Editing a nanobody against an Actinokineospora START domain

The nanobody covered a mixed surface on the START domain-containing coenzyme Q-binding protein COQ10 from Actinokineospora. Strands, loops and helices met there around a hydrophobic pocket, bordered by polar loops with several acidic side chains. The binder's CDR3 reached into the pocket, while CDR1 and CDR2 lay along the rim.

Target sequence: MCHYSHTATAAVPADEVFAYLADVRHLPEFFPRMVSAEPVGEQPSGNREVAIETDVDGERVAAKAWVLVDPETRSLRWGADGPNDYHGCLQVTDIGAGECSIEVSLHTARTDDPDVQSGIEMTVAQLTQAVAAA

Starting nanobody: QVQLVESGGGLVQAGGSLRLSCAASGSLFSRKEMGWYRQAPGKQRELVAAISLSGRTDYADSVKGRFTISRDNAKNTVYLQMNSLKPGDTAVYYCNLDYANAFAEIEYWGQGTQVTVSS

Computed backbone of the complex, before any changes:
């Protein structure tokens, strides 16, 4: 079982970070390699289904993900329905003084791909930058 | 953009051997993890063996010491050598290619090849 994580603090209020990440239209702006994202339905669980295009080695590849935005915990969760239990969570926590902590974690039963760890690190950095520029 | 075609299945007596092949077409083969899954009637599909980009292998406990996964990147092909076959190995065997990044997991599956082990 593989578990990946990255945490950083940002000089941006938690509510501003969360408002940005909660809008599906913004996902391509901070998830690296994501070219597009569009809601296409809902799972019986209430999770939204999102059709994405992602760049893999210069090619655009279609994928589908489920997504859950939880305003009570200020979290974004996502995953795939394949056999590897692939899922991630981005959590925003208020730490006072107009600052927040951003933690990304990801689990999959199977991966040897460096794009996972580097991707979650870049996601946190790009999210912080995107919100600061807004 | 990726097609996976399995071959090498068939009927074999217990104790025998088979070699499965999976030919991949498309640009993603050499950079992704590949594996073999199997599904017997009435059961969930289960991982049999996987091989990473670096050649690191992983096996289900039920096949360790009997099955060997390998890859030939020049031929875009992954193999499963199955020795000391048992009736419990009877299943459809599926080739799989898997890629993951920070938001997506992308999987391609072959159509499967039947392996039947008679007692």
């Amino acid at each position: 079982m593989c578990h990946y994580s990255h945490t950083a603090t940002a000089a941006v209020p938690a509510d501003e970070v969360f408002a940005y990440l909660a809008d599906v239209r913004h996902l391509p702006e901070f998830f690296p390699r994501m070219v597009s994202a569009e809601p296409v339905g809902e799972q019986p669980s209430g999770n939204r289904e999102v059709a994405i295009e992602t760049d893999v080695d210069g090619e655009r590849v279609a994928a589908k993900a489920w997504v859950l935005v939880d305003p009570e915990t200020r979290s974004l969760r996502w995953g795939a329905d394949g056999p590897n239990d692939y899922h991630g969570c981005l959590q925003v926590t208020d730490i006072g003084a107009g600052e927040c902590s951003i933690e990304v974690s990801l689990h999959t039963a199977r991966t040897d791909d460096p794009d996972v760890q580097s991707g979650i690190e870049m996601t946190v950095a790009q999210l912080t930058q995107a919100v600061a520029a807004a | 953009q990726v097609q996976l075609v399995e071959s090498g299945g068939g009927l074999v007596q217990a104790g025998g051997s088979l070699r499965l092949s999976c030919a991949a077409s498309g640009s993603l083969f050499s950079r992704k993890e590949m594996g073999w899954y199997r599904q017997a009637p009435g059961k969930q599909r289960e991982l049999v063996a996987a091989i990473s980009l670096s050649g690191r292998t992983d096996y289900a406990d039920s096949v360790k010491g009997r099955f060997t996964i390998s890859r030939d990147n020049a031929k875009n092909t992954v193999y499963l050598q199955m020795n000391s076959l048992k009736p419990g190995d009877t299943a459809v065997y599926y080739c799989n290619l898997d890629y993951a990044n920070a938001f997506a997991e992308i999987e391609y599956w072959g159509q499967g090849t039947q392996v039947t082990v008679s007692s």

All structures and outcomes here were computed, so they reflect predictions about the interface and no measurement of affinity. Residues are numbered sequentially along each chain, without an antibody numbering scheme. Every edit was made in the binder, and each variant was compared with the baseline, the best design up to that point.

1. A100Q changed a CDR3 alanine that rested against the target's Tyr86. Predicted binding was stronger, and this variant became the baseline. The glutamine kept that contact, extended to the target's Thr108 and Thr111, and hydrogen-bonded to Thr108 and the backbone of Arg110. Its amide probably reached polar partners that a methyl group could not use, outweighing the loss of hydrogen bonds from binder Tyr37 and Asn96.

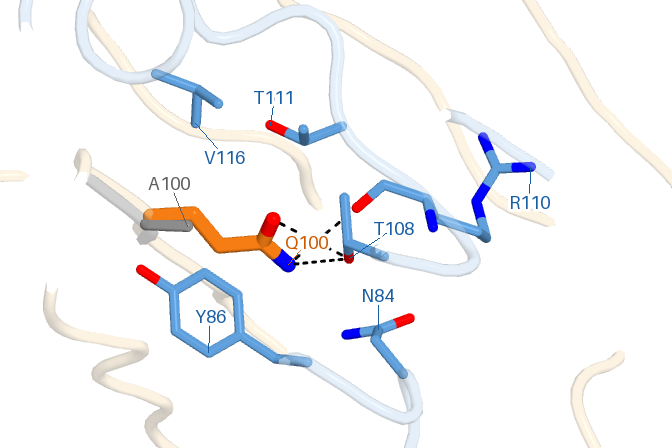
The A100Q site, with the old side chain in gray, the new one in orange and target residues, including Tyr86, Thr108, Arg110 and Thr111, in blue. Dashes in these pictures mark polar contacts in a single prediction; the description keeps to bonds found in a majority of the models.

2. A104Q replaced another CDR3 alanine, whose backbone hydrogen-bonded to the target's Tyr86. Predicted binding weakened, and the alanine stayed. The glutamine preserved the backbone bond, touched the target's Ile52 and hydrogen-bonded to Thr54. However, binder Lys32 lost its salt bridge to target Asp57, and binder Tyr99 lost contacts with target Asp113 and Asp115. Accommodating the longer side chain may have shifted the neighboring loops.

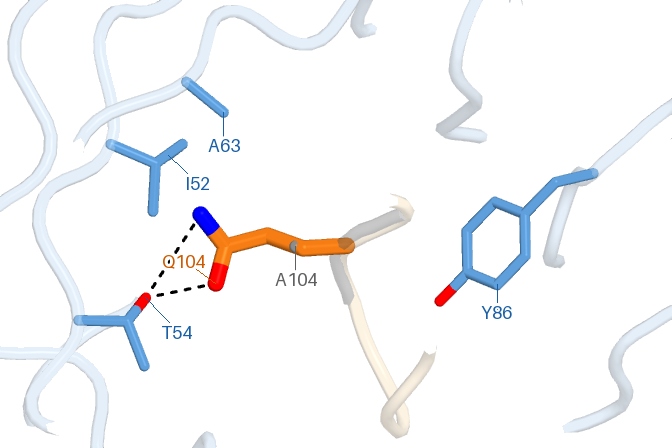
A104Q beside target Ile52, Thr54, Ala63 and Tyr86.

3. E107L altered a CDR3 glutamate that lay against the target's Pro83. Predicted binding was essentially unchanged, so the baseline stood. Leucine leaned on the same proline, suggesting that this peripheral contact did not depend on charge.

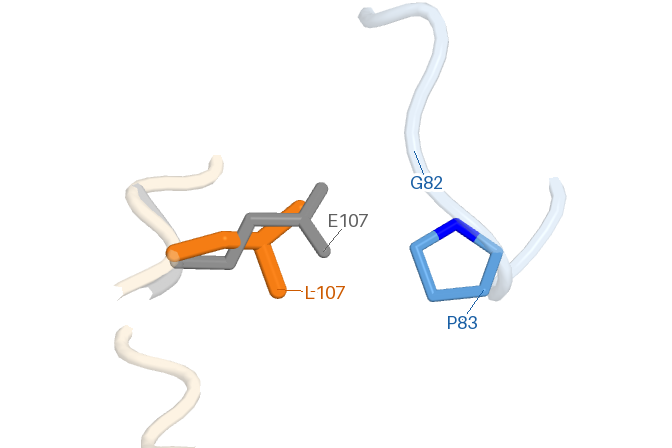
E107L next to target Gly82 and Pro83.

4. K32H and E105M were made together. In CDR1, Lys32 had formed a salt bridge with the target's Asp57; in CDR3, Glu105 had hydrogen-bonded to the target's Asn84 and rested on Tyr86. Predicted binding was much weaker, and neither edit was kept. The binder could not be placed reliably, leaving no new contacts to interpret. Histidine is mostly neutral and methionine is a poor hydrogen-bond partner, so either edit, or both, could have been responsible.

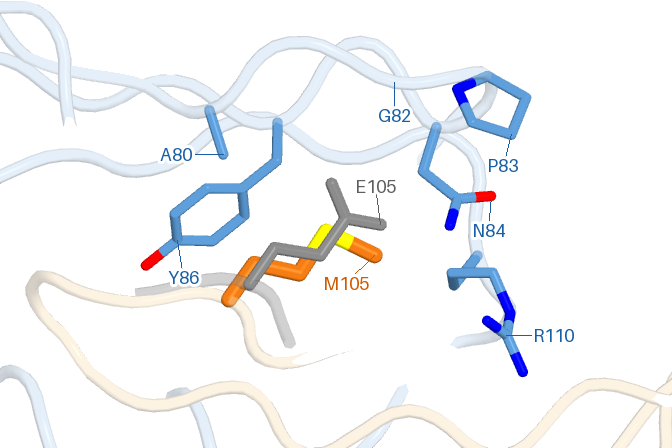
The E105M site with target Pro83, Asn84, Tyr86 and Arg110.

5. E33Q removed the charge from a CDR1 glutamate that made a salt bridge with the target's Arg110 and also sat close to its Asp112. The variant had stronger predicted binding and became the baseline. Glutamine still lay against Arg110 and now hydrogen-bonded to its backbone. Relieving the repulsion from Asp112 while adding a hydrogen-bond donor was apparently worth more than the salt bridge.

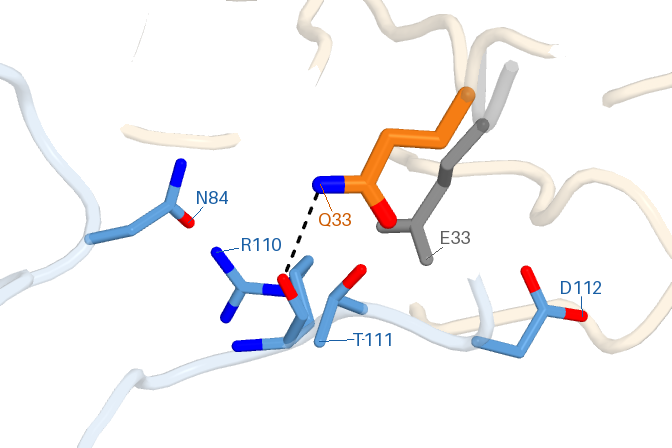
E33Q near target Arg110, Thr111 and Asp112.

6. R56T shortened a CDR2 arginine that lay against the target's Asp112 and paired with its charge. Predicted binding stayed about level, and the edit was not adopted. The threonine made no lasting contact with the target, and binder Glu107 left target Pro83. The salt bridge seemed dispensable, perhaps because other CDR2 residues also held Asp112.

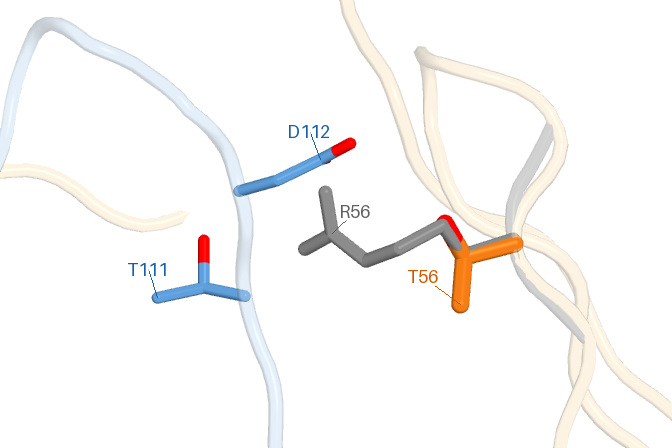
R56T alongside target Thr111 and Asp112.

7. R31N and L53R took an arginine out of CDR1 and put one into CDR2. In the baseline, Arg31 formed salt bridges with the target's Asp57, Asp113 and Asp115, while Leu53 bonded to target Asp112 through its backbone. Predicted binding strengthened, and both edits entered the baseline. Asn31 had no persistent target partner, whereas Arg53 retained the backbone bond and lay along the target's Asp112, Asp113 and Pro114. A long, positive side chain plausibly suited that acidic stretch, but neither edit was tested alone, so the gain belonged to the pair.

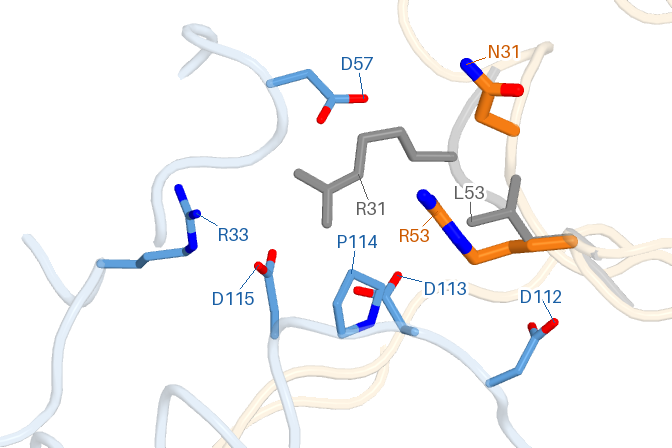
L53R and R31N with target Asp57, Asp112, Asp113, Pro114 and Asp115.

8. I106R put a charged side chain in place of a CDR3 isoleucine that sat on the target's Val61 and Ala63. Predicted binding fell sharply, and isoleucine was retained. The modelled complex was too uncertain to read for contacts. Most likely, this small nonpolar patch offered nothing to compensate for stripping water from the arginine.

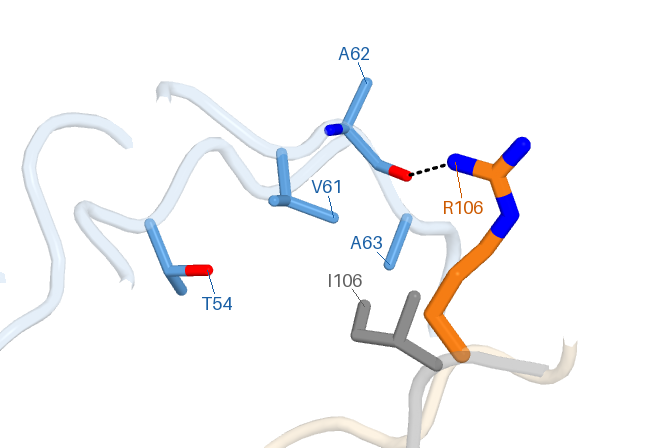
I106R by target Thr54, Val61, Ala62 and Ala63.

9. Q100L revisited the CDR3 glutamine, which touched the target's Tyr86, Thr108 and Thr111 and hydrogen-bonded to Thr108 and the Arg110 backbone. The result was far weaker predicted binding, so glutamine stayed. Leucine contacted the target's Tyr86 and Val116 but could form neither hydrogen bond. Binder Gln33, Ser52 and Arg53 also lost hydrogen bonds to the target loop carrying Arg110 and Asp112. Together with the alanine comparison, this suggested that the position needed polar reach more than bulk.

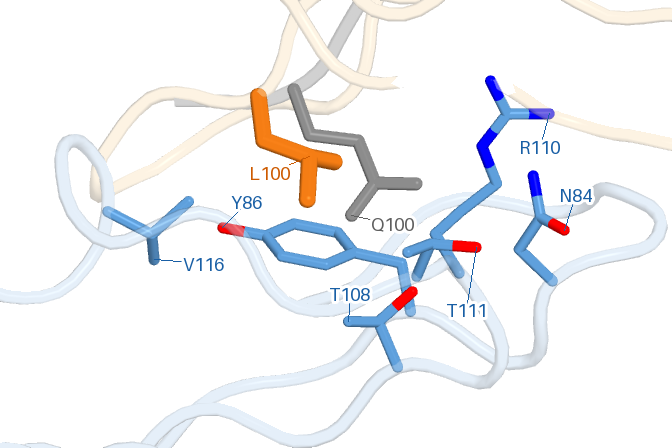
Q100L among target Tyr86, Thr108, Arg110, Thr111 and Val116.

10. K32A trimmed the CDR1 lysine that paired with the target's Asp57. Predicted binding was much weaker, and the baseline was kept. Alanine no longer engaged the target. Binder Asn31 picked up a hydrogen bond to Asp57, but binder Arg53 lost its hold on target Asp112. The lysine's salt bridge may therefore have helped position the binder as a whole. Its removal could also have contributed to the drop with K32H and E105M.

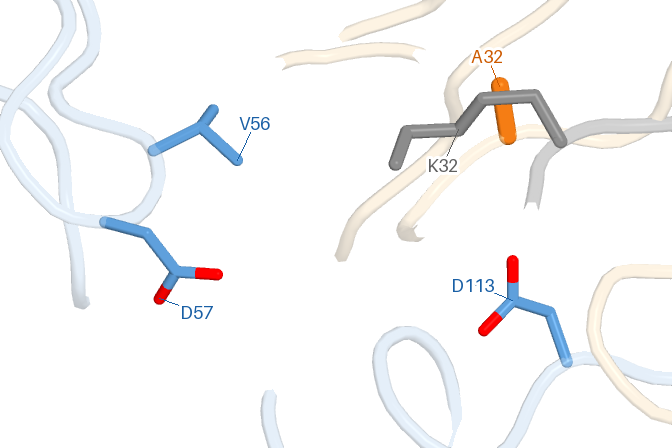
K32A near target Val56, Asp57 and Asp113.

11. N101G removed the side chain of a CDR3 asparagine that hydrogen-bonded to the target's Thr54, touched Asp115 and made a backbone bond to Tyr86. Predicted binding weakened greatly, and the edit was dropped. Glycine kept only the backbone bond. Binder Tyr37 gained hydrogen bonds to the target's Asn84 and Arg110, but CDR2 lost contacts with target Asp112 and Asp113. The missing amide and the added flexibility of glycine probably loosened the seating of CDR3.

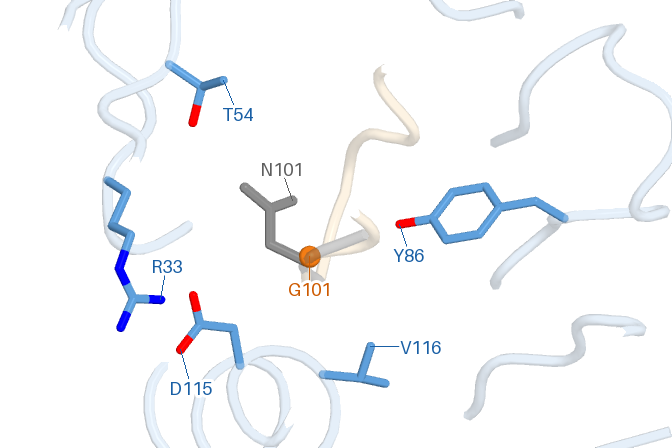
N101G with target Thr54, Tyr86, Asp115 and Val116.

12. R53G and D58N changed CDR2 together. Arg53 had lain along the target's Asp112, Asp113 and Pro114, with a backbone bond to Asp112, and Asp58 had formed a salt bridge with target Arg110. Predicted binding was weaker, so both original residues stayed. Gly53 only grazed Asp112, Asn58 had no regular partner, and binder Gln100 lost its bond to the Arg110 backbone. A looser grip on this target loop was the likely cause, although the effects of the edits could not be separated.

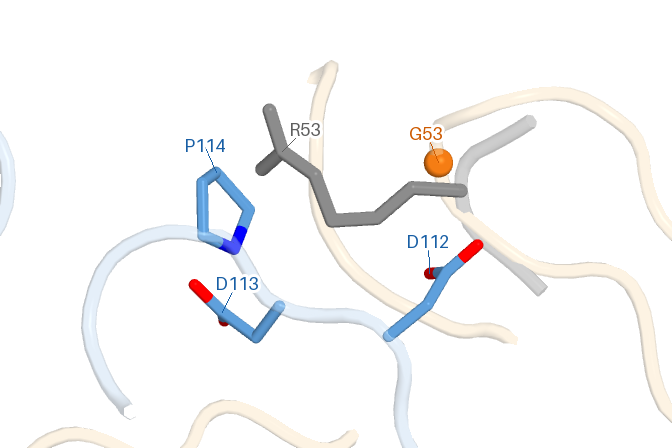
The R53G site facing target Asp112, Asp113 and Pro114.

13. S27A removed a CDR1 hydroxyl that hydrogen-bonded to the target's Glu59. There was little change in predicted binding, and the baseline remained. Alanine made no consistent contact, but binder Leu28 moved from target Val56 to Glu59, and binder Phe29 settled against Val56. This edge of the interface seemed able to rearrange at little cost.

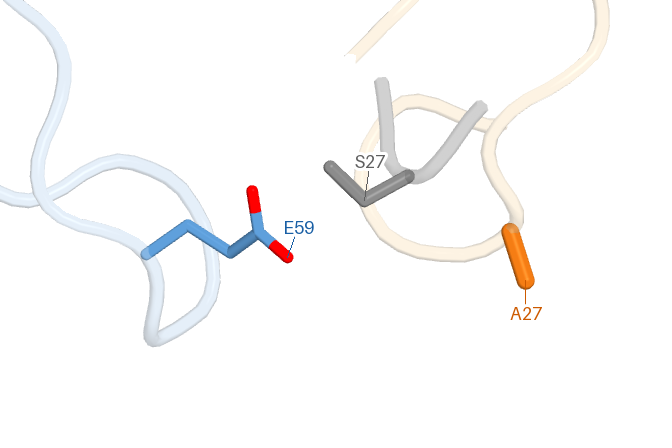
S27A near target Glu59.

14. F103L replaced the CDR3 phenylalanine in the pocket formed by the target's Leu27, Phe31, Met34, Ile52, Ala65 and Trp78. Its backbone also hydrogen-bonded to target Tyr86. Predicted binding became far weaker, and the edit was discarded. Leucine touched the same pocket residues but lacked the backbone bond, and binder Gln33 and Ser52 lost their hydrogen bonds to target Arg110 and Asp112. Reaching the pocket walls may have come at the expense of the loop's backbone position.

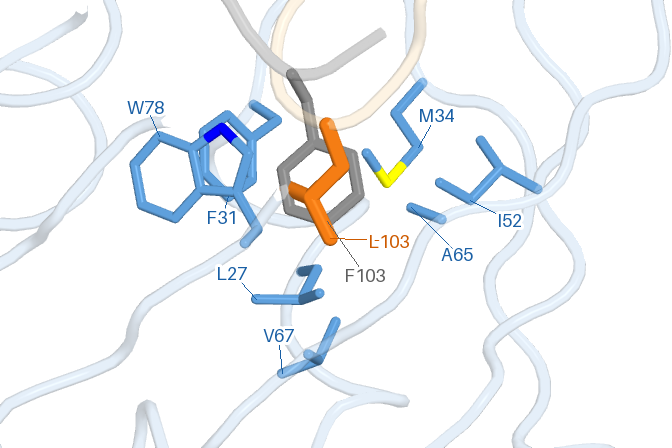
F103L amid target Leu27, Phe31, Met34, Ile52, Ala65 and Trp78.

15. F103I changed the same phenylalanine, with its pocket contacts and backbone bond to target Tyr86. Predicted binding was about the same as the baseline's, and phenylalanine was kept. Isoleucine touched the target's Phe31, Met34, Ile52 and Thr54, no longer reaching Leu27, Ala65 or Trp78, but preserved the backbone bond. An aromatic ring thus appeared optional. The pocket contacts did not explain why isoleucine fared so much better than leucine, though the retained bond offered a possible reason.

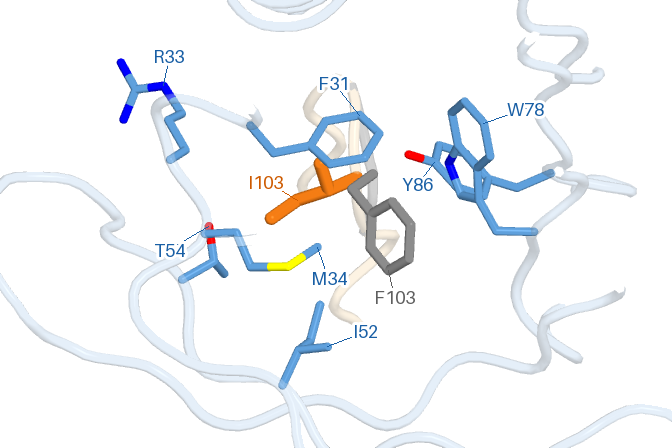
F103I with target Phe31, Met34, Ile52, Thr54 and Tyr86.

The best design was variant 7, which carried R31N, E33Q, L53R and A100Q. Its predicted binding was much stronger than that of the starting nanobody, and its interface was modelled with confidence.

Final nanobody: QVQLVESGGGLVQAGGSLRLSCAASGSLFSNKQMGWYRQAPGKQRELVAAISRSGRTDYADSVKGRFTISRDNAKNTVYLQMNSLKPGDTAVYYCNLDYQNAFAEIEYWGQGTQVTVSS

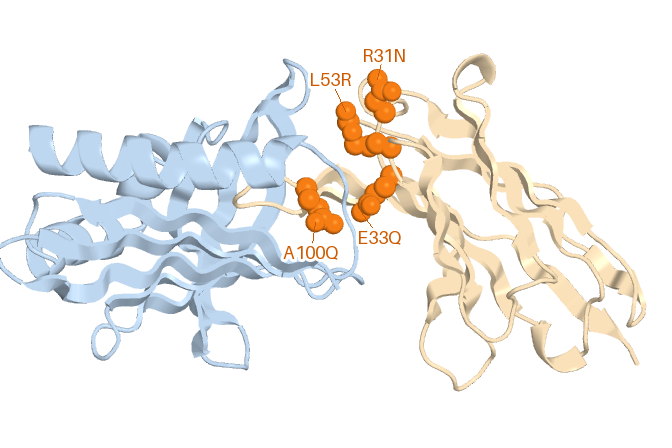
The whole final complex, with the target in pale blue, the binder in pale orange and the side chains that differ from the start as orange spheres.

For this target, the predictions favored a CDR3 that combined hydrophobic packing with well-placed hydrogen bonds. Binder position 103 suited phenylalanine or isoleucine, with its backbone bonded to target Tyr86, and Ile106 provided a nonpolar partner for target Val61 and Ala63. Amides were preferred at binder positions 100 and 101, reaching the target's Thr108 and Arg110 backbone and its Thr54, respectively. At binder position 104, alanine did better than glutamine.

On the rim, the predictions favored binder Lys32 opposite target Asp57 and a neutral Gln33 near target Asp112. Binder Arg53 with Asn31, along with Asp58 and Glu105, were worth retaining, although the evidence came from paired edits. Binder positions 27, 56 and 107 tolerated the substitutions tried. The changes to avoid were a positive charge at 106, leucine at 100 or 103, glycine at 101, loss of the lysine at 32 and an acid at 33.